# Substitutions in a nanobody against a Thermonema TPR protein

The target is a tetratricopeptide (TPR) repeat protein from Thermonema.

Target sequence: MQFTAFFLCMAACYAQNEGKGSSTAPFEQKADVWYNTPPTATDRLGRGQYFYHKGFFKKAITEFNEALLLDATLADAYLWRGKAKEALKDYSGAINDYNMALYYHPQLYEAHALRAGIRLLHGDTTGACQEWASIPEAQRPRHSPCAKVCQMP

Starting nanobody, numbered sequentially along the chain: QVQLVESGGGSAQPGGSLRLSCAVSGSTKDIFAMGWFRQAPGKQRELVARIYYSYTTTNYADSVKGRFTISRDNGWNTVYLQSNSLKPEDSAVYYCNVRIDDPDKEEIVVYWGQGTQVTVSS

The predicted pose of the binder on its target:
């Protein structure tokens, strides 16, 4: 028996209805029946990463939002939400999320690289390359636009 | 349809190590998480560790943090549990499971293995 109460509790609801509000789930929606524990912030983060890799960026953002409701200090959730927003070309939203990721984890070098990339995209080459240079060389992603533009010194 | 086969269980001395493996047969296309659970006699089944699509996104029971490590291969064909510094209280049947998300049906499907016994002598 499944009733619409699942939709009404989306902000605090158990993760078994992680899709777009299926209210008549088959018995298989009782994932982890033997486990029977609510999803953690890490569970939501992991599912959001899965949606991101499948190209479902809006679904990914929904999962990252839920992760942050469970743990507002989770730097990885901000990082990945920013990546999903960037994929949707929401650059201001992506920057805000990268800022939050770096607030909670200042050495999250992927966030530095991604923020530098957006700075470069918007014409702030000096700021982009200063941020890029602060990343240890082994941690710099090879496919970033900053890798070509900032290689001189 | 997915089938799971655990291996690597057995007996260990306190402080010893075992490496559990869970082999996946069938389609791994939509797997987003795999995990290890355990059940000791008279106890409820509990999460031990879970790993997600990102290799570095993991979740551990407090009782095994720092001692156990979950990992997987790129294709979700096998998930591993490296169990170090074993204690008698780690004795249990260990089960793996897989969580599959069908985005067309918006459903999570779970498959379980048959279990493998781990026994740590006292």
């Amino acid at each position: 028996m499944q009733f619409t109460a699942f939709f009404l509790c989306m902000a605090a609801c158990y993760a078994q209805n992680e899709g777009k509000g299926s209210s008549t789930a088959p018995f298989e929606q009782k994932a982890d029946v033997w486990y029977n524990t609510p999803p953690t912030a890490t569970d939501r983060l992991g599912r959001g990463q899965y949606f991101y890799h499948k190209g479902f960026f809006k679904k990914a953002i929904t999962e990252f939002n839920e992760a942050l409701l469970l743990d507002a200090t989770l730097a990885d959730a901000y990082l990945w939400r920013g990546k999903a927003k960037e994929a949707l070309k929401d650059y201001s939203g992506a920057i805000n999320d990268y800022n939050m990721a770096l607030y909670y984890h200042p050495q999250l070098y992927e966030a530095h690289a991604l923020r530098a990339g957006i700075r470069l995209l918007h014409g702030d080459t000096t700021g982009a390359c200063q941020e890029w240079a602060s990343i240890p060389e082994a941690q710099r992603p090879r496919h970033s636009p900053c890798a070509k533009v900032c290689q001189m010194p | 349809q997915v089938q799971l086969v655990e291996s690597g269980g057995g007996s260990a001395q306190p402080g010893g190590s075992l490496r559990l493996s869970c082999a996946v047969s069938g389609s791994t296309k939509d797997i987003f998480a795999m995990g290890w659970f355990r059940q000791a006699p008279g106890k409820q089944r509990e999460l031990v560790a879970r790993i997600y699509y990102s290799y570095t996104t993991t979740n551990y029971a407090d009782s095994v943090k720092g001692r156990f490590t979950i990992s997987r291969d790129n294709g979700w064909n096998t998930v591993y549990l490296q169990s170090n510094s074993l204690k008698p209280e780690d004795s249990a049947v260990y089960y793996c499971n897989v969580r599959i998300d069908d985005p067309d049906k918006e459903e999570i499907v779970v498959y379980w293995g048959q279990g493998t016994q781990v026994t740590v002598s006292s």

All structures and effects come from comparing predicted interfaces, and none is measured.

## D30F/E107F/I108E

The variant D30F/E107F/I108E ranks worse than the starting nanobody. In CDR1, D30 hydrogen-bonds to target Y50 and pairs with target K54, which a phenylalanine side chain cannot do. In CDR3, I108 rests on target A31, while E107 has no stable partner. The variant has no reliable pose, and the three effects cannot be separated.

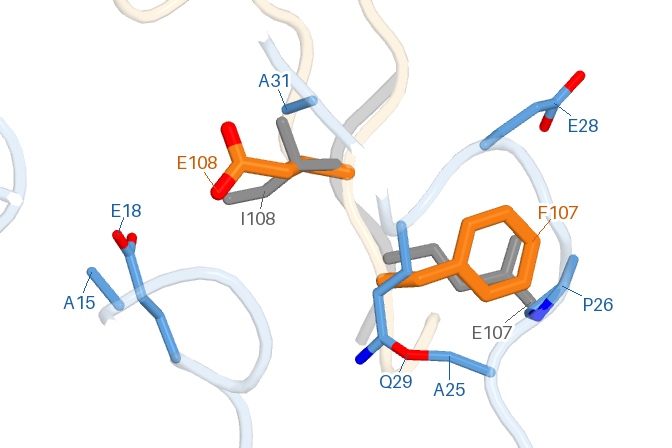
I108E and E107F overlaid on the earlier pose near target E28, Q29 and A31, with old side chains gray, new ones orange and target residues blue. Only one of the repeated predictions is pictured each time, with dashes for its possible hydrogen bonds; the text counts only contacts that most of the models share.

## R50K/Y52Q/E107I

R50K/Y52Q/E107I underperforms by a wide margin in silico. In CDR2, R50 forms a salt bridge with target D43, and Y52 hydrogen-bonds to that aspartate while covering target T42, D43 and G46. Altering both partners of D43 may be the problem, although no dependable pose emerges to confirm it.

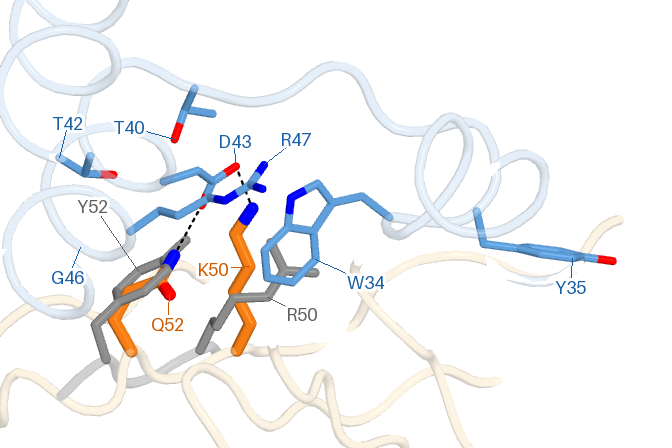
Y52Q and R50K beside target T42, D43 and G46.

## Y53S/T57N/V110A

Y53S/T57N/V110A is expected to reduce affinity greatly. Binder Y53 lies against target Y50 and H53, T57 touches target L45 and hydrogen-bonds to Q49, and V110 meets target A31. Serine and alanine offer less packing surface, but the new placement is uncertain and no single substitution can be blamed.

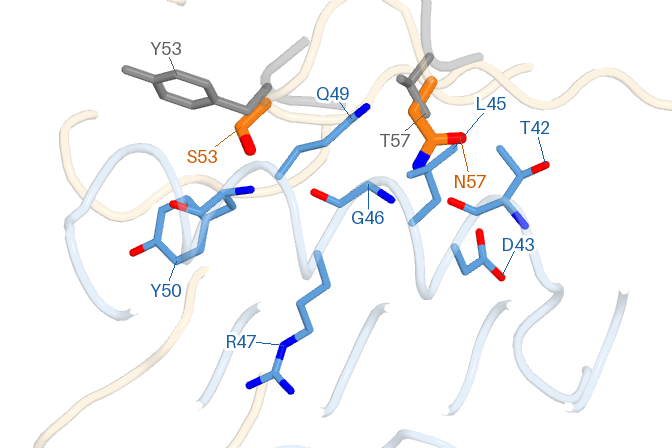
T57N and Y53S overlaid on the earlier pose near target L45, Q49 and Y50.

## R50H/T58S/N59Q

The CDR2 variant R50H/T58S/N59Q ranks far worse. Binder T58 and N59 only graze target T42 and T40, so suspicion falls on R50H: histidine is shorter and mostly uncharged, a poor partner for target D43. This remains an inference, as the variant cannot be placed reliably.

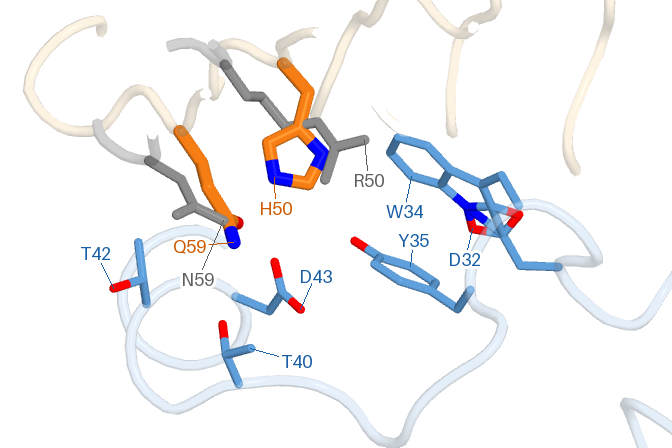
R50H and N59Q near target T40, T42 and D43.

## D30K

On its own, D30K underperforms in silico, and the starting nanobody remains the working design. The substitution replaces the acidic partner of target Y50 and K54 with a positive charge. Repulsion from K54 is plausible, though the resulting pose is unresolved.

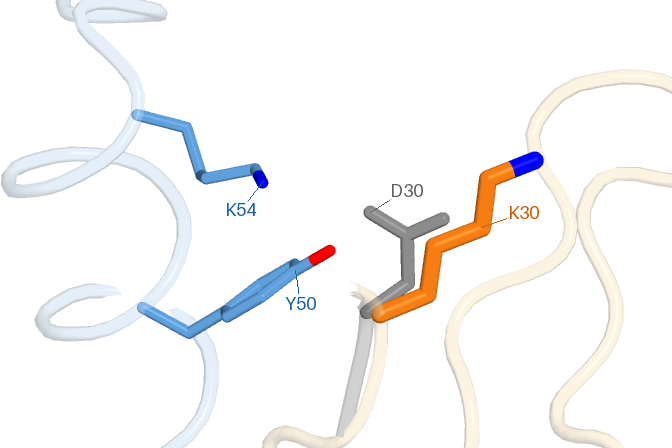
D30K overlaid on the earlier pose beside target Y50 and K54.

## I108V/V109Y/V110N

I108V/V109Y/V110N ranks better and becomes the working design. The original aliphatic stretch of CDR3 lies on target E28 and A31. In a shifted pose, V108 brushes target K30 and R47, Y109 leans on target K30, and N110 packs against and hydrogen-bonds to target D32. The binder's S54 also gains a backbone hydrogen bond to target Q49. A more polar stretch may suit this charged region, but the credit belongs to the three substitutions jointly.

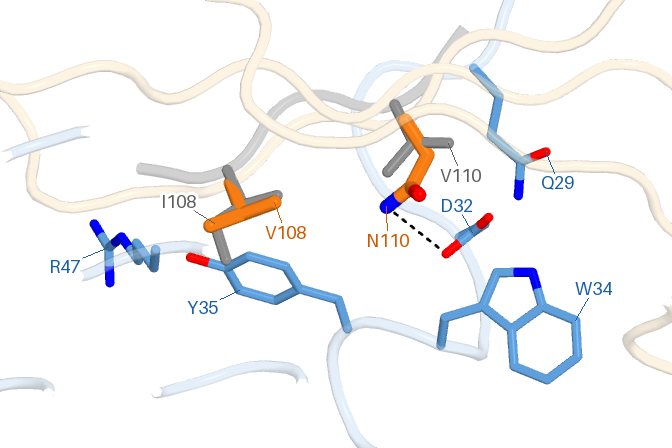
I108V and V110N near target D32 and R47, with the old binder overlaid on the new pose.

## D101I

D101I, in CDR3, is expected to enhance affinity and is carried into the working design. The aspartate forms a salt bridge with target R47 while lying against target Y50 and F51. Isoleucine gives up the bridge and keeps both aromatic contacts, suggesting that a nonpolar side chain fits those rings better than a carboxylate, which is costly to strip of water.

The pose also adjusts. Binder D30 now packs against target Y50, P103 gains a backbone hydrogen bond to target K59, and E106 approaches the similarly charged target E63.

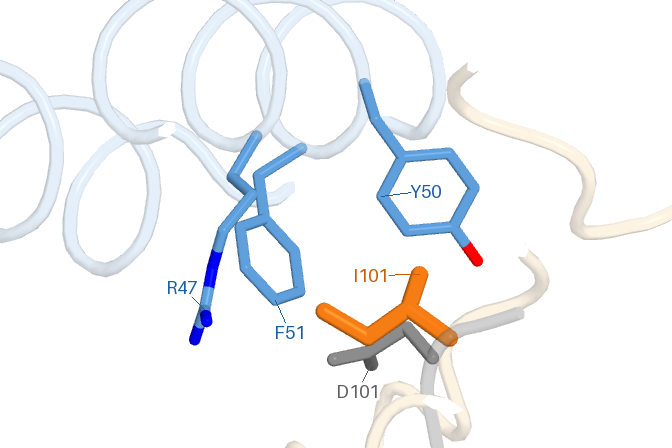
D101I beside target R47, Y50 and F51.

## Y109H

Y109H ranks about level with the working design and is not retained. By this stage, binder Y109 has no persistent contact. With the pose altered, histidine packs against and hydrogen-bonds to target Q16, and framework W112 bonds to target D32. These additions bring no net predicted benefit.

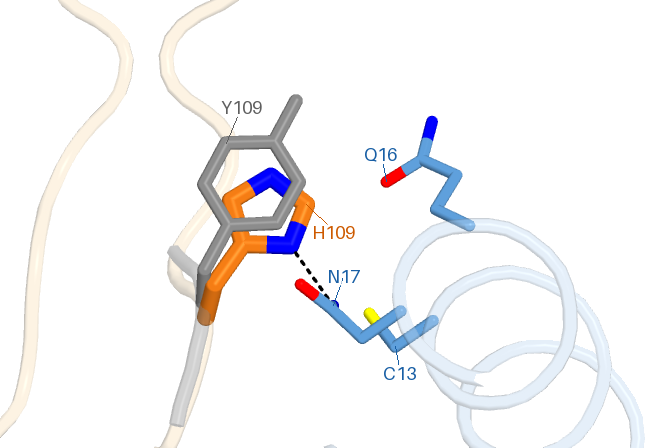
Y109H near target C13, Q16 and N17, with the old binder overlaid on the new pose.

## Y52T

The single substitution Y52T is expected to reduce affinity sharply. Threonine still touches target T42 and G46 and finds a hydrogen bond to Q49, but loses both packing and hydrogen bonding with target D43. As the nanobody moves, the bonds from its K29, T57 and P103 to target K54, Q49 and K59, respectively, disappear. New contacts, including binder T57 with target D76, do not compensate. The tyrosine's reach and broad ring appear to anchor the wider interface.

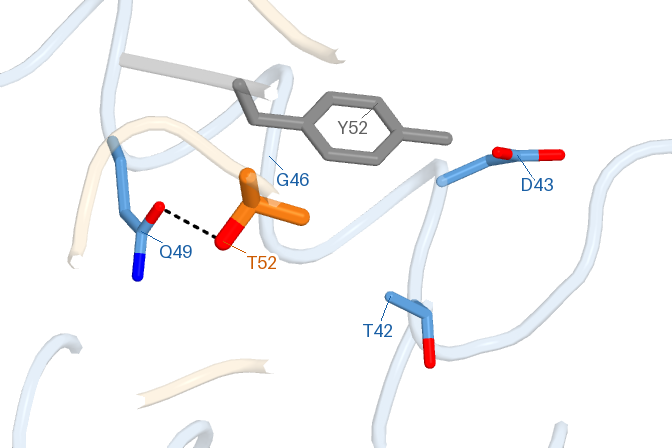
Y52T among target T42, D43, G46 and Q49.

## F32G

F32G ranks worse. This CDR1 phenylalanine sits against target R47 and Y50, whereas glycine only skims target G46 and Y50 in a displaced pose. Lost packing is the likely cause, perhaps compounded by a more flexible loop.

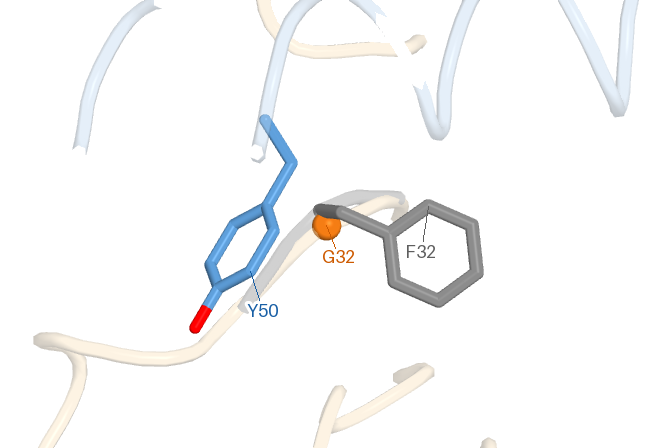
F32G beside target Y50, with the old binder overlaid on the new pose.

## Y111F

Y111F leaves predicted affinity essentially unchanged and is set aside. The pose moves, but neither ring holds a lasting contact from this CDR3 position, so the hydroxyl seems dispensable.

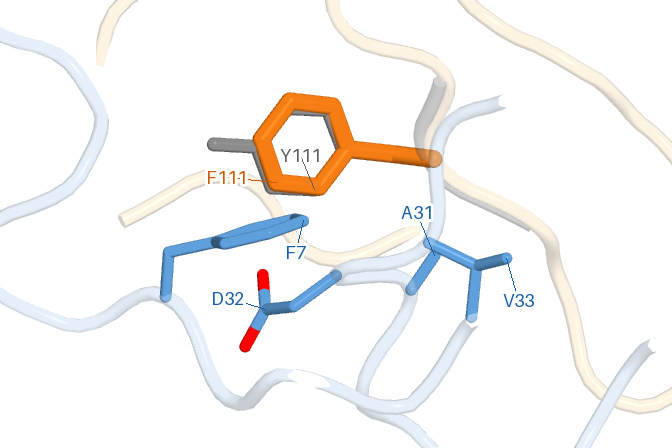
Y111F near target A31, D32 and V33, with the old binder overlaid on the new pose.

## E106L

E106L performs on a par with the working design in silico and is not adopted. Leucine preserves this CDR3 residue's packing against target F51 and removes the negative charge near target E63. That repulsion therefore appears to cost little.

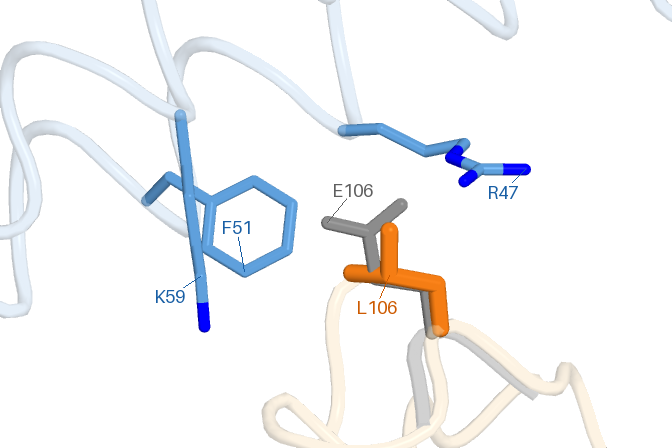
E106L near target R47, F51 and K59.

## D30W/S54D/N110R

D30W/S54D/N110R ranks far below the working design. Tryptophan removes the binder's acidic partner for target Y50 and K54. The other substitutions add charges at S54, which has a backbone bond to target Q49, and at N110, which now only grazes target K30. Without a trustworthy pose, their shares of the loss are unknown.

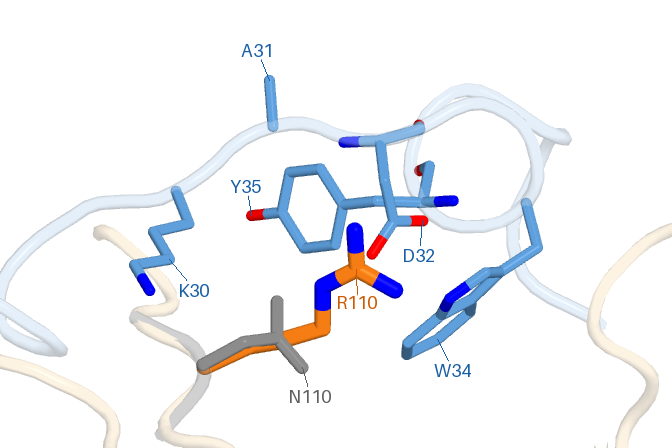
N110R overlaid on the earlier pose near target K30, A31 and D32.

## N97F/E106I/Y109M

The CDR3 variant N97F/E106I/Y109M underperforms in silico. Binder positions 97 and 109 lack stable contacts both before and after. Position 106 leaves target F51 and only brushes R47, while framework L47 meets target W34 in the altered pose. Losing F51 may contribute, but the contacts do not settle the cause.

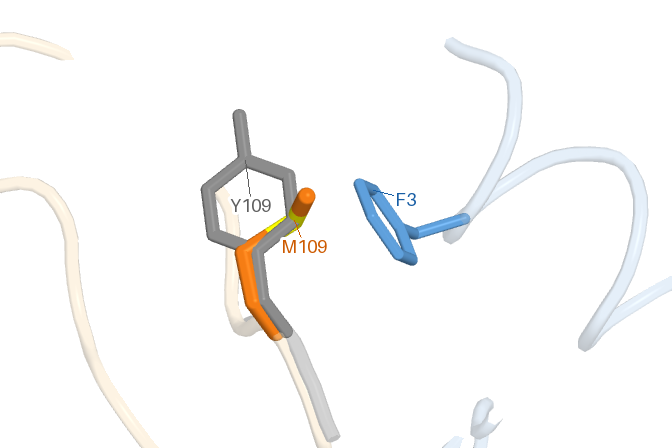
Y109M near target F3, with the old binder overlaid on the new pose.

## T57L/I101L/Y109H

A large reduction in affinity is expected from T57L/I101L/Y109H. In a shifted pose, binder L57 packs against target T42 and L45 but lacks threonine's hydrogen bond to Q49. L101 still meets target Y50 and F51, and H109 lightly touches target D32. Because Y109H is neutral alone, the missing bond is a reasonable suspect, although the different branching of L101 could also matter.

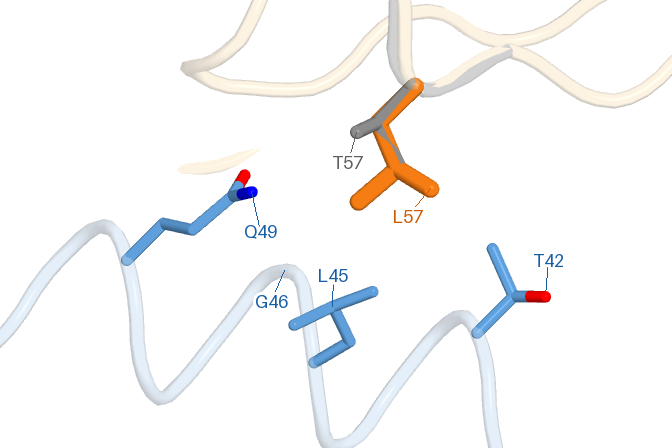
T57L among target T42, L45 and Q49, with the old binder overlaid on the new pose.

## P103F/N110D/Y111T

P103F/N110D/Y111T ranks much the same as the working design, which is kept. Binder position 103 exchanges its backbone bond to target K59 for packing against F51, F56 and K59. D110 grazes target N36, and T111 has no regular partner. The pose shifts and binder D30 stops packing against target Y50, so gains and losses may cancel.

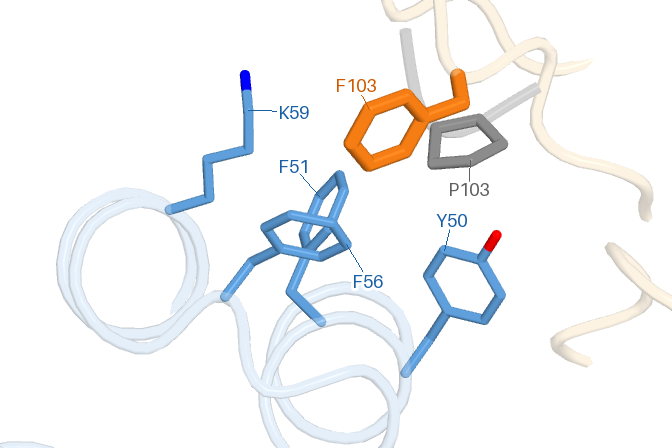
P103F beside target F51, F56 and K59.

## R99L

R99L, in CDR3, makes no appreciable difference to predicted affinity and is not retained. The arginine, paired with target D32 at the start, now forms a salt bridge with target D43; leucine merely brushes target A31. In the rearranged complex, binder E107 pairs with target K30 and V108 makes a backbone-to-backbone hydrogen bond with A31, which may offset the lost bridge.

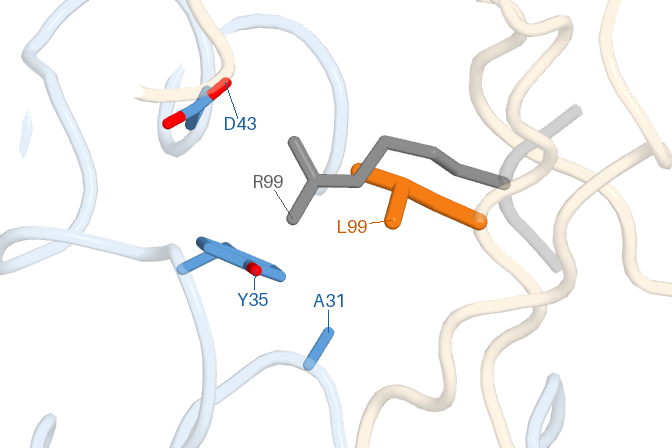
R99L near target A31, Y35 and D43.

## D30L/F32M/P103F

D30L/F32M/P103F underperforms heavily in silico. Binder L30 packs against target R47 and Y50 without aspartate's polar bonds. M32 moves from those residues to target D43 and G46, and F103 meets target Y50 instead of bonding to K59. The displaced nanobody gains some packing elsewhere, but its K29 loses a backbone bond to target K54 and its Y52 loses target D43. Since P103F also occurs in a neutral variant, the CDR1 substitutions are the likelier cause.

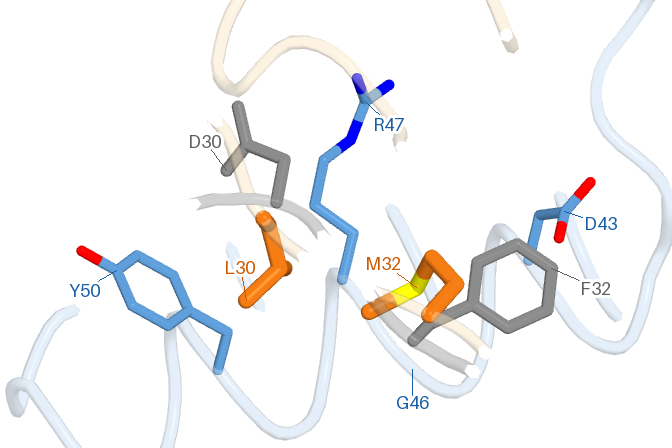
F32M and D30L near target D43, G46, R47 and Y50, with the old binder overlaid on the new pose.

## The final design

The best design overall carries D101I/I108V/V109Y/V110N. It ranks far better than the start, and its interface is predicted with moderate confidence.

Final sequence: QVQLVESGGGSAQPGGSLRLSCAVSGSTKDIFAMGWFRQAPGKQRELVARIYYSYTTTNYADSVKGRFTISRDNGWNTVYLQSNSLKPEDSAVYYCNVRIIDPDKEEVYNYWGQGTQVTVSS

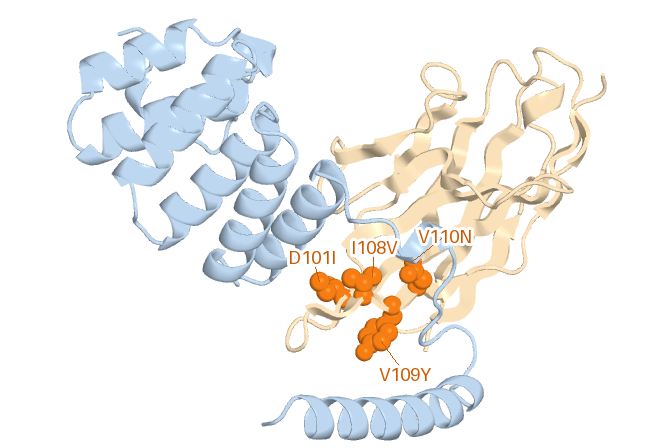
The final complex, with the target pale blue, the binder pale orange and side chains that differ from the start as orange spheres.

## What the target wants from a binder

The predictions favor a binder that covers the target's helical surface from T42 to K54. In CDR2, they favor tyrosine at 52, reaching target D43 across T42 and G46. In CDR1, they favor an acidic residue at 30 for target Y50 and K54, and phenylalanine at 32 against R47 and Y50. At CDR3 position 101, nonpolar isoleucine is preferred against target Y50 and F51, even at the cost of a salt bridge.

Evidence from combined substitutions also supports keeping binder R50 for target D43, Y53 beside target Q49 and H53, and the small hydroxyl-bearing T57 for target L45 and Q49. Binder V108, Y109 and N110 are favored as a set, although their contacts vary with the pose. Positions 99, 106, 109 and 111 each tolerate a single substitution without predicted gain.

The changes to avoid, on these predictions, are shrinking binder Y52 or F32, reversing or removing the charge at 30, returning to aspartate at 101, and adding nonpolar bulk at the expense of the polar bonds to target D43, Q49 and K54.